Researcher: The target is the multiple antibiotic resistance protein MarR from Alphaproteobacteria: MANDTIADYLVYQVARAHRRLHGELDDLLQEEGVQVEHWRVLDILSDGRGRSMGELASLVLMNHPALTKMLDKMVSNALVHRLPDINDARRVLVFITESGRALHDRIKEAVDAHDEALNRKLGKRDVARLKQILDTLDHAN

The starting antibody Fv is: VH: QVQLVQSGAEVKKPGASVKVSCKASGYNFTNYSMNWVRQAPGQGLEWMGEIYAGPLGIYYDEKFQGRVTMTRDTSISTAYMELSRLRSDDTAVYYCARYSWSGDSSLAYWGQGTTVTVSS VL: DIQMTQSPSFLSASVGDRVTITCRASQSVDTELAWYQQKPEKAPKRLIYKASNLDSGVPSRFSGSGSGTEFTLTISSLQPEDFATYYCQQGWTRTITFGQGTKLEIK

Co-folded model of the target and the binder:
């Protein structure tokens, strides 16, 4: 038998690794009162471009209802705002605010340092190979 | 100012164990790993492993797996390396060493070294 | 493990000479290579990190270059205090490995 326990399955191992890495980053961000997904929204919007709900959901890796609820809270905290698309009034775009950018810039150094330490702990060559494999899985079809 | 100060020289018989200490100062001890490197007389440098703060904490080079134990005591900012079942070819100077930043891949700060002599 | 091979193993040179030491990796180590100087009875001292970055307090006569599998350390004008053994070290893999060393003697 190739897989004797649930832990032998690749999909289970990936899910457990994700839970651990996501939790570590959440713990890092707790001091700022920010969740990983809030960070992802701020980082995606940090180039100053507006994004639609669908674009954000895909990039943040969230379903639309969960993202909407989170964005509502971010709007109420003045981190992002919604504006009609000047080229299509039926579309609403999400933009980062000046306060959102300040929060992003404050957090970015810590997030980058955490990622660097993780790369070093696992070995840079192995991380590069892992990212290649993960990219292959994401684009297999 | 980062300083790493190691315990004194040791003479041991084959089959014994040795535990070398490395007291750190001048930085937040829990923010960095500690590496151990040894050098036999007239030989080059040999990395033994690394102990990190936190749950992903310890990695031993394959050559030492099963004989080396790395520990730390954060209350006194001290790292330890214990090598068991000593052989004459474990005679070496043992160094503790640290990266300069979290993403570094090379050792900026070194202890003064601890000479361990294994003789019958 | 990635094997690091230095050449030459021994080098004798005069004060003022330009000295080059080569380090070859058995596989690419990208730019994750460092150079150390070690004098007798002393701990190693890092000179260069990430192939070409001079460490703080290291004289500018030292320089490093290379990427992938071939790297060099250059001393542009050798000084009497440069008598030492020099090591390269890769940090691309989880296991850190060192070259076997190059002993530099001053004539």

How does it sit?

Modeller: All structures and outcomes here are computed predictions, not measurements of binding. Numbering is sequential along each chain. VH E50 forms a salt bridge with target R120, and VL E32 forms another with target K124. VH L56 rests against target K121, and VL W92 lies along target K124 and R125.

Researcher: VH Y99 hydrogen-bonds to target R120, and VH G103 has a backbone hydrogen bond to K124. What does VH Y99E/G103L do?

Modeller: It gives a predicted loss. No reliable pose emerges, so the contacts cannot say which substitution is responsible.

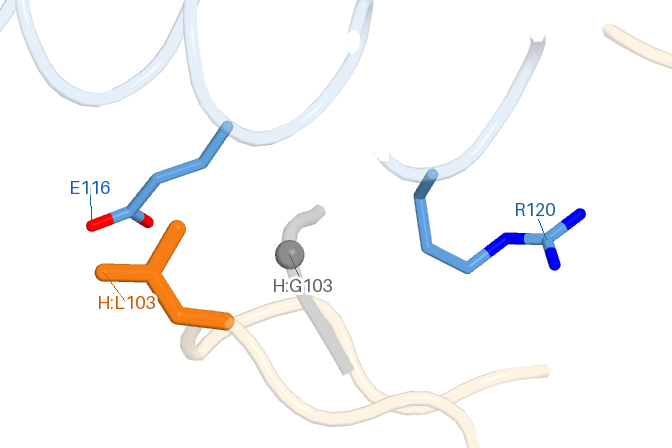
VH G103L overlaid on the earlier pose near target E116 and R120, with old side chains gray, new ones orange and target residues blue. Each close-up shows one of several predicted models, with close polar atoms joined by dashes; the text counts only contacts that most of the models share.

Researcher: And VH W101V with VL W92V? The VH tryptophan grazes target E116; the VL one packs against and shares backbone hydrogen bonds with target K124 and R125.

Modeller: The modelled interaction gets weaker. The pose is uncertain, but valine may be too small to replace the packing of VL W92.

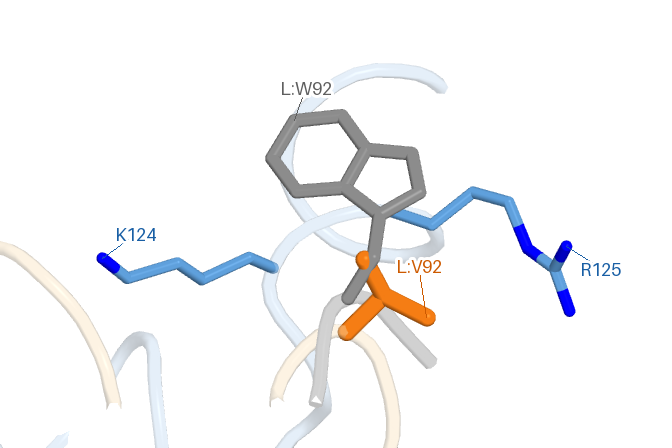
VL W92V beside target K124 and R125.

Researcher: What about VH G103Y/D104S? The glycine bonds to target K124, while the aspartate only brushes R120.

Modeller: A predicted gain makes this the current lead. VH S104 hydrogen-bonds to target E116 and packs against E116 and R120, while VH Y103 makes little contact. VH W101 reaches target E109 and VH S105 bonds to K124, though VH Y99 leaves R120. Removing a negative charge near target E116 plausibly helps.

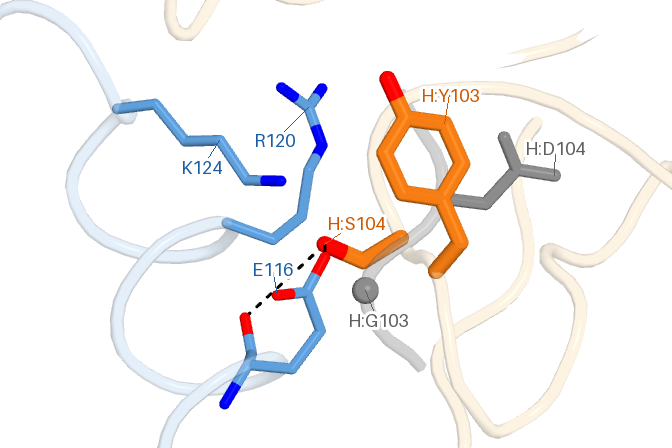
VH G103Y/D104S with target E116, R120 and K124.

Researcher: Neither VH N31 nor VH S33 touches the target steadily. How does VH N31L/S33N fare?

Modeller: It is expected to help and is carried forward. VH L31 packs against target E109 and A110, and VH N33 against A117. Between them, VH Y32 now hydrogen-bonds to target E109 and touches A113. The pair probably works by covering more of the helix.

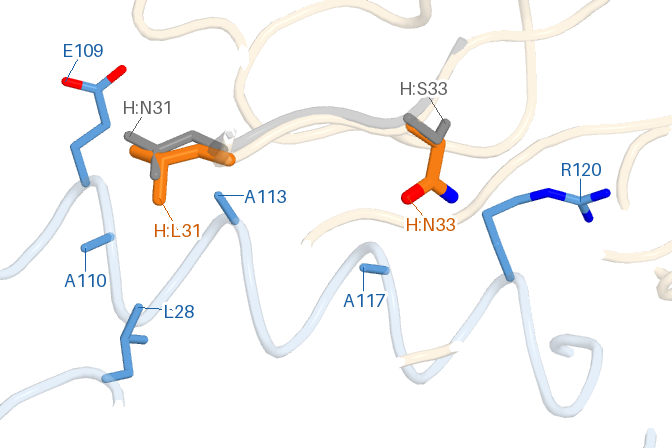
VH N31L/S33N near target E109, A110 and A117, with the old binder overlaid on the new pose.

Researcher: Take VH S102T with VL E32R. The serine skims target E116, and the glutamate pairs with target K124.

Modeller: The predicted loss is large, with no dependable pose. The likely cause is that arginine replaces a salt bridge with repulsion between positive charges.

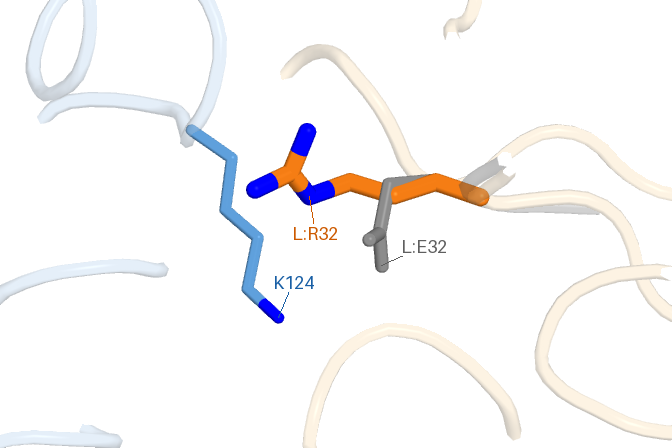
VL E32R overlaid on the earlier pose beside target K124.

Researcher: VH Y99 now rests on target E116, and VH S100 has no steady contact. What follows from VH Y99L/S100G?

Modeller: The modelled interaction gets stronger, and this becomes the current lead. VH L99 packs against target R120, while VH G100 grazes E116. VH Y103 gains hydrogen bonds to target D115 and E116 as VH S104 releases E116. Smaller side chains and glycine's flexibility may let the loop resettle.

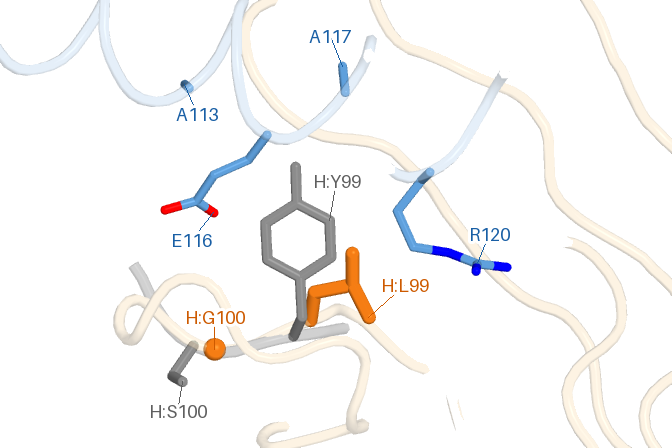
VH Y99L/S100G with target E116 and R120.

Researcher: What of VL Q27E/W92D? The glutamine hydrogen-bonds to target R125, and the tryptophan covers K124, R125 and A128.

Modeller: It is expected to hurt badly. Both new acids form salt bridges with target R125 and the backbone bonds survive, but packing against K124 and A128 disappears. Charge pairing apparently cannot replace the broad ring.

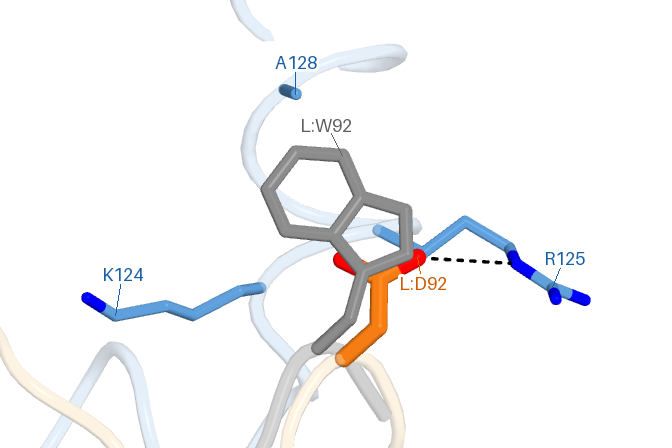
VL W92D with target K124, R125 and A128.

Researcher: VH L56 nestles among target H114, A117, L118 and K121, and VL I96 touches R120. How about VH L56Y with VL I96W?

Modeller: That brings a large predicted loss. The tyrosine adds hydrogen bonds to target E24 and H114, and the tryptophan still touches R120, but VH N33, Y52 and Y103 lose contacts along the helix. Extra bulk may be displacing them.

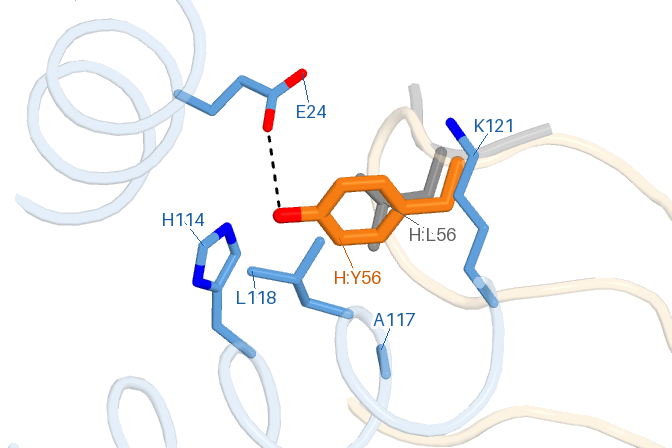
VH L56Y among target E24, H114, A117, L118 and K121.

Researcher: And VH E50Q/W101Y? The glutamate pairs with target R120, while the tryptophan lightly touches E109 and E116.

Modeller: The modelled interaction gets much weaker, and the pose is unresolved. I suspect the lost salt bridge, since glutamine is neutral, though this trial does not isolate it.

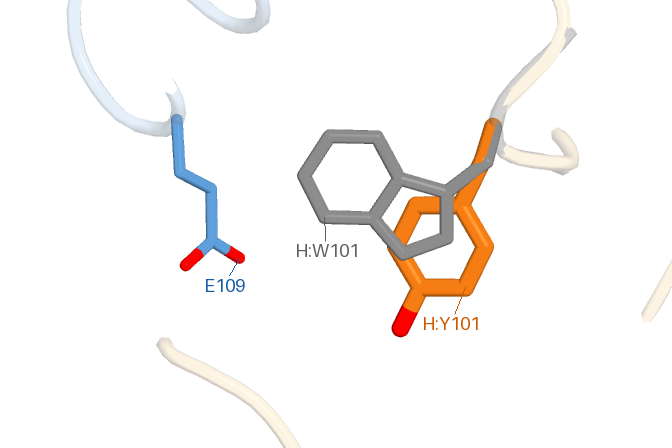
VH W101Y overlaid on the earlier pose near target E109.

Researcher: VH Y103 hydrogen-bonds to target D115 and has backbone bonds to E116 and K124; VL I96 meets R120. What does VH Y103F with VL I96M give?

Modeller: A large predicted loss, without a trustworthy pose. Phenylalanine lacks the hydroxyl for bonding to target D115, and methionine may fit less well against R120. Either could contribute.

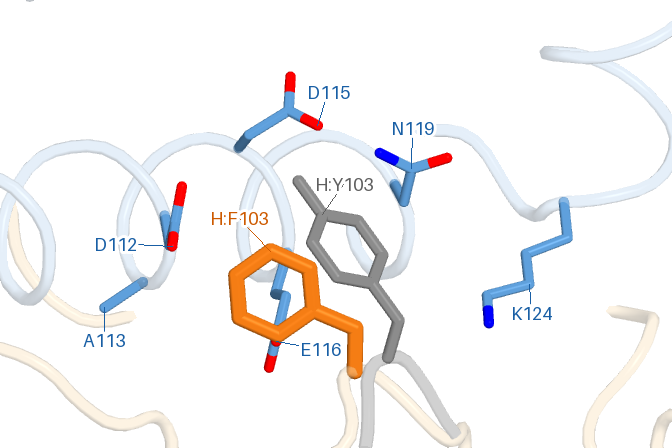
VH Y103F overlaid on the earlier pose near target D115, E116 and K124.

Researcher: Starting from those same contacts, what about VH Y103E with VL I96W?

Modeller: This is expected to hurt greatly. VH E103 hardly reaches target E116, and although VL W96 contacts R120, VH L99 no longer does. Target D115 and E116 may repel the glutamate, and the tryptophan may crowd its neighbours.

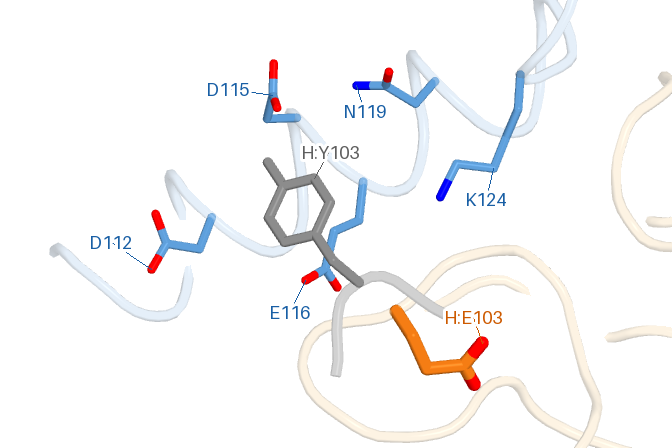
VH Y103E with target D112, D115 and E116.

Researcher: Consider VH L56D/G100K. The leucine lies against target H114, A117, L118 and K121; the glycine just reaches E116.

Modeller: The modelled interaction weakens sharply, leaving no clear pose. Aspartate probably suits that partly hydrophobic patch poorly, and lysine may disturb the loop's shape.

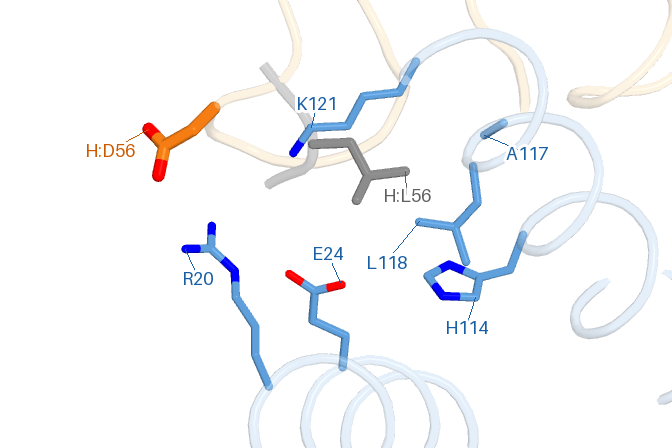
VH L56D overlaid on the earlier pose near target H114, A117, L118 and K121.

Researcher: And VH G100V/S105N? Both residues make only glancing contact, the glycine with target E116 and the serine with R120 and K124.

Modeller: The predicted loss is large. Without a reliable pose the cause is unclear, though the loop may need small residues here.

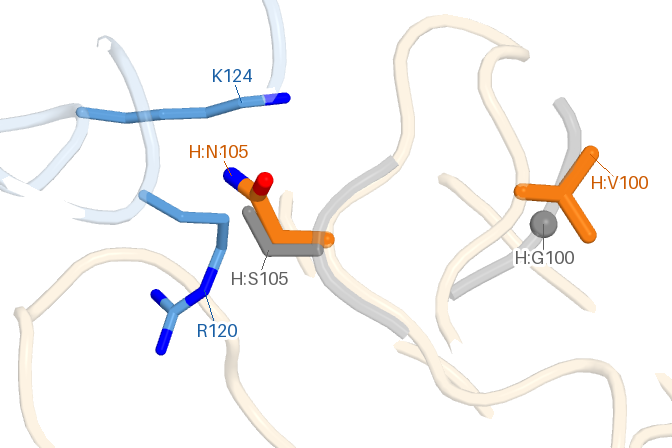
VH G100V/S105N overlaid on the earlier pose near target R120 and K124.

Researcher: VL Q27 bonds to target R125, and VL G91 brushes R120. What happens with VL Q27V/G91N?

Modeller: The prediction is about unchanged, so the current lead stays. The valine gives up the hydrogen bond, and both new residues merely skim the target. VH S105 gains a bond to target K124, perhaps offsetting contacts lost by VH L56 and Y103. The VL Q27 bond looks dispensable, which points to VL W92D in the earlier loss.

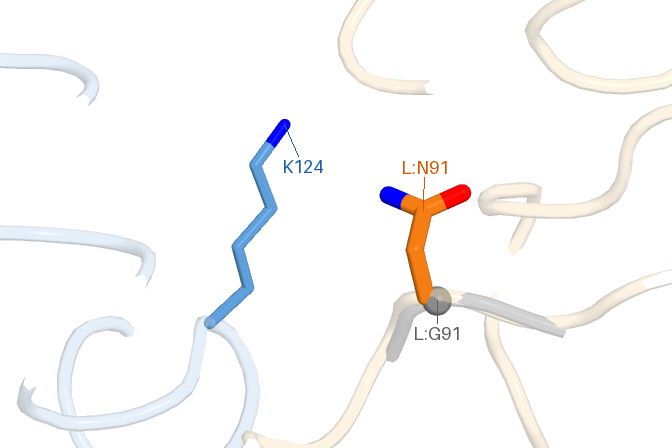
VL G91N beside target K124.

Researcher: How about VH Y52L/Y103G? VH Y52 packs against target R120 and K121, and VH Y103 engages D115, E116 and K124.

Modeller: The modelled interaction holds roughly level, and the current lead is retained. VH L52 still touches target K121, and VH G103 keeps the backbone bonds to E116 and K124. The D115 bond therefore seems optional, raising suspicion about the VL I96 substitutions that accompanied VH Y103F and Y103E.

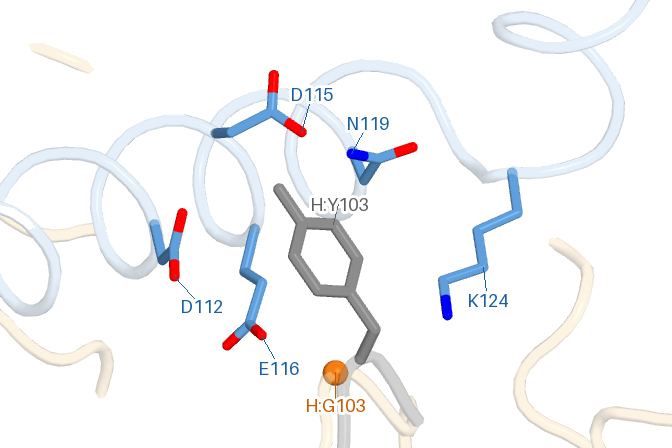
VH Y103G with target D115, E116 and K124.

Researcher: VH L31 contacts target E109 and A110, and VH N33 contacts A117. What does VH L31I/N33F do?

Modeller: It is expected to hurt substantially. The isoleucine shifts to target A110 and A113, and the phenylalanine reaches A117 and R120. VH E50 and Y52 lose their packing against R120, suggesting that the new ring crowds them.

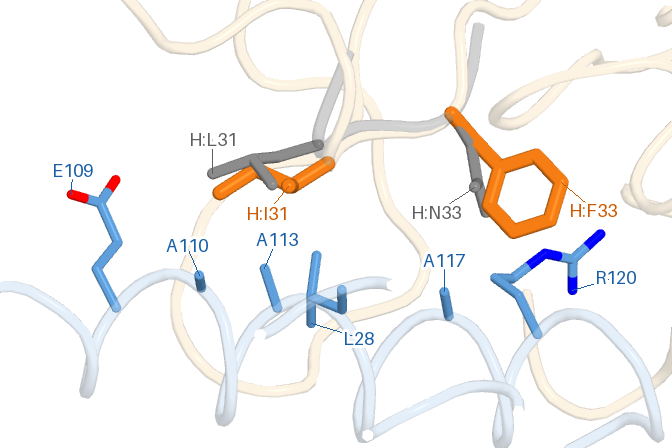
VH L31I/N33F with target A110, A113, A117 and R120.

Researcher: Which design ranks best overall?

Modeller: The one carrying VH N31L/S33N/Y99L/S100G/G103Y/D104S, with VL unchanged. It shows a large predicted gain over the start and a confidently modelled interface: VH: QVQLVQSGAEVKKPGASVKVSCKASGYNFTLYNMNWVRQAPGQGLEWMGEIYAGPLGIYYDEKFQGRVTMTRDTSISTAYMELSRLRSDDTAVYYCARLGWSYSSSLAYWGQGTTVTVSS VL: DIQMTQSPSFLSASVGDRVTITCRASQSVDTELAWYQQKPEKAPKRLIYKASNLDSGVPSRFSGSGSGTEFTLTISSLQPEDFATYYCQQGWTRTITFGQGTKLEIK

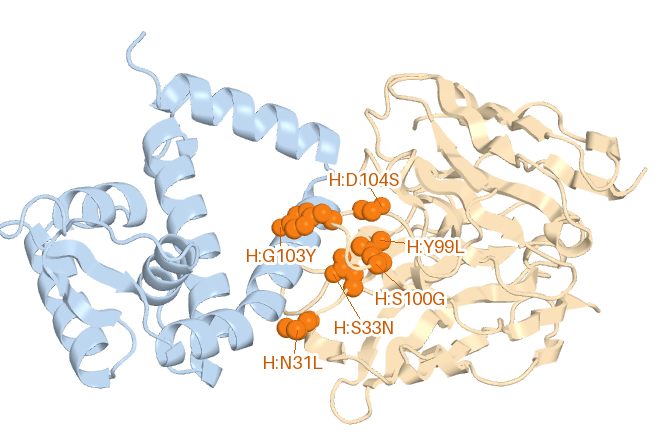
The final complex, with the target pale blue, the binder pale orange and side chains that differ from the start as orange spheres.

Researcher: What does this target want from a binder?

Modeller: The predictions favor acids at VH 50 and VL 32 to pair with target R120 and K124, and tryptophan at VL 92 across K124, R125 and A128. They favor medium-sized hydrophobic residues along the helix: VH L31 at target E109 and A110, VH L56 around L118, and VH L99 and VL I96 at R120. Compact residues seem to suit VH 33, 100, 104 and 105, while backbone bonding may matter more than the ring at VH 103.

They disfavor positive charge facing target K124, acids near D115 and E116, and extra bulk at VH 33, VH 56 or VL 96. Since the substitutions come in pairs, these preferences are inferences, but added hydrogen bonds or salt bridges are not expected to guarantee a gain when existing packing is lost.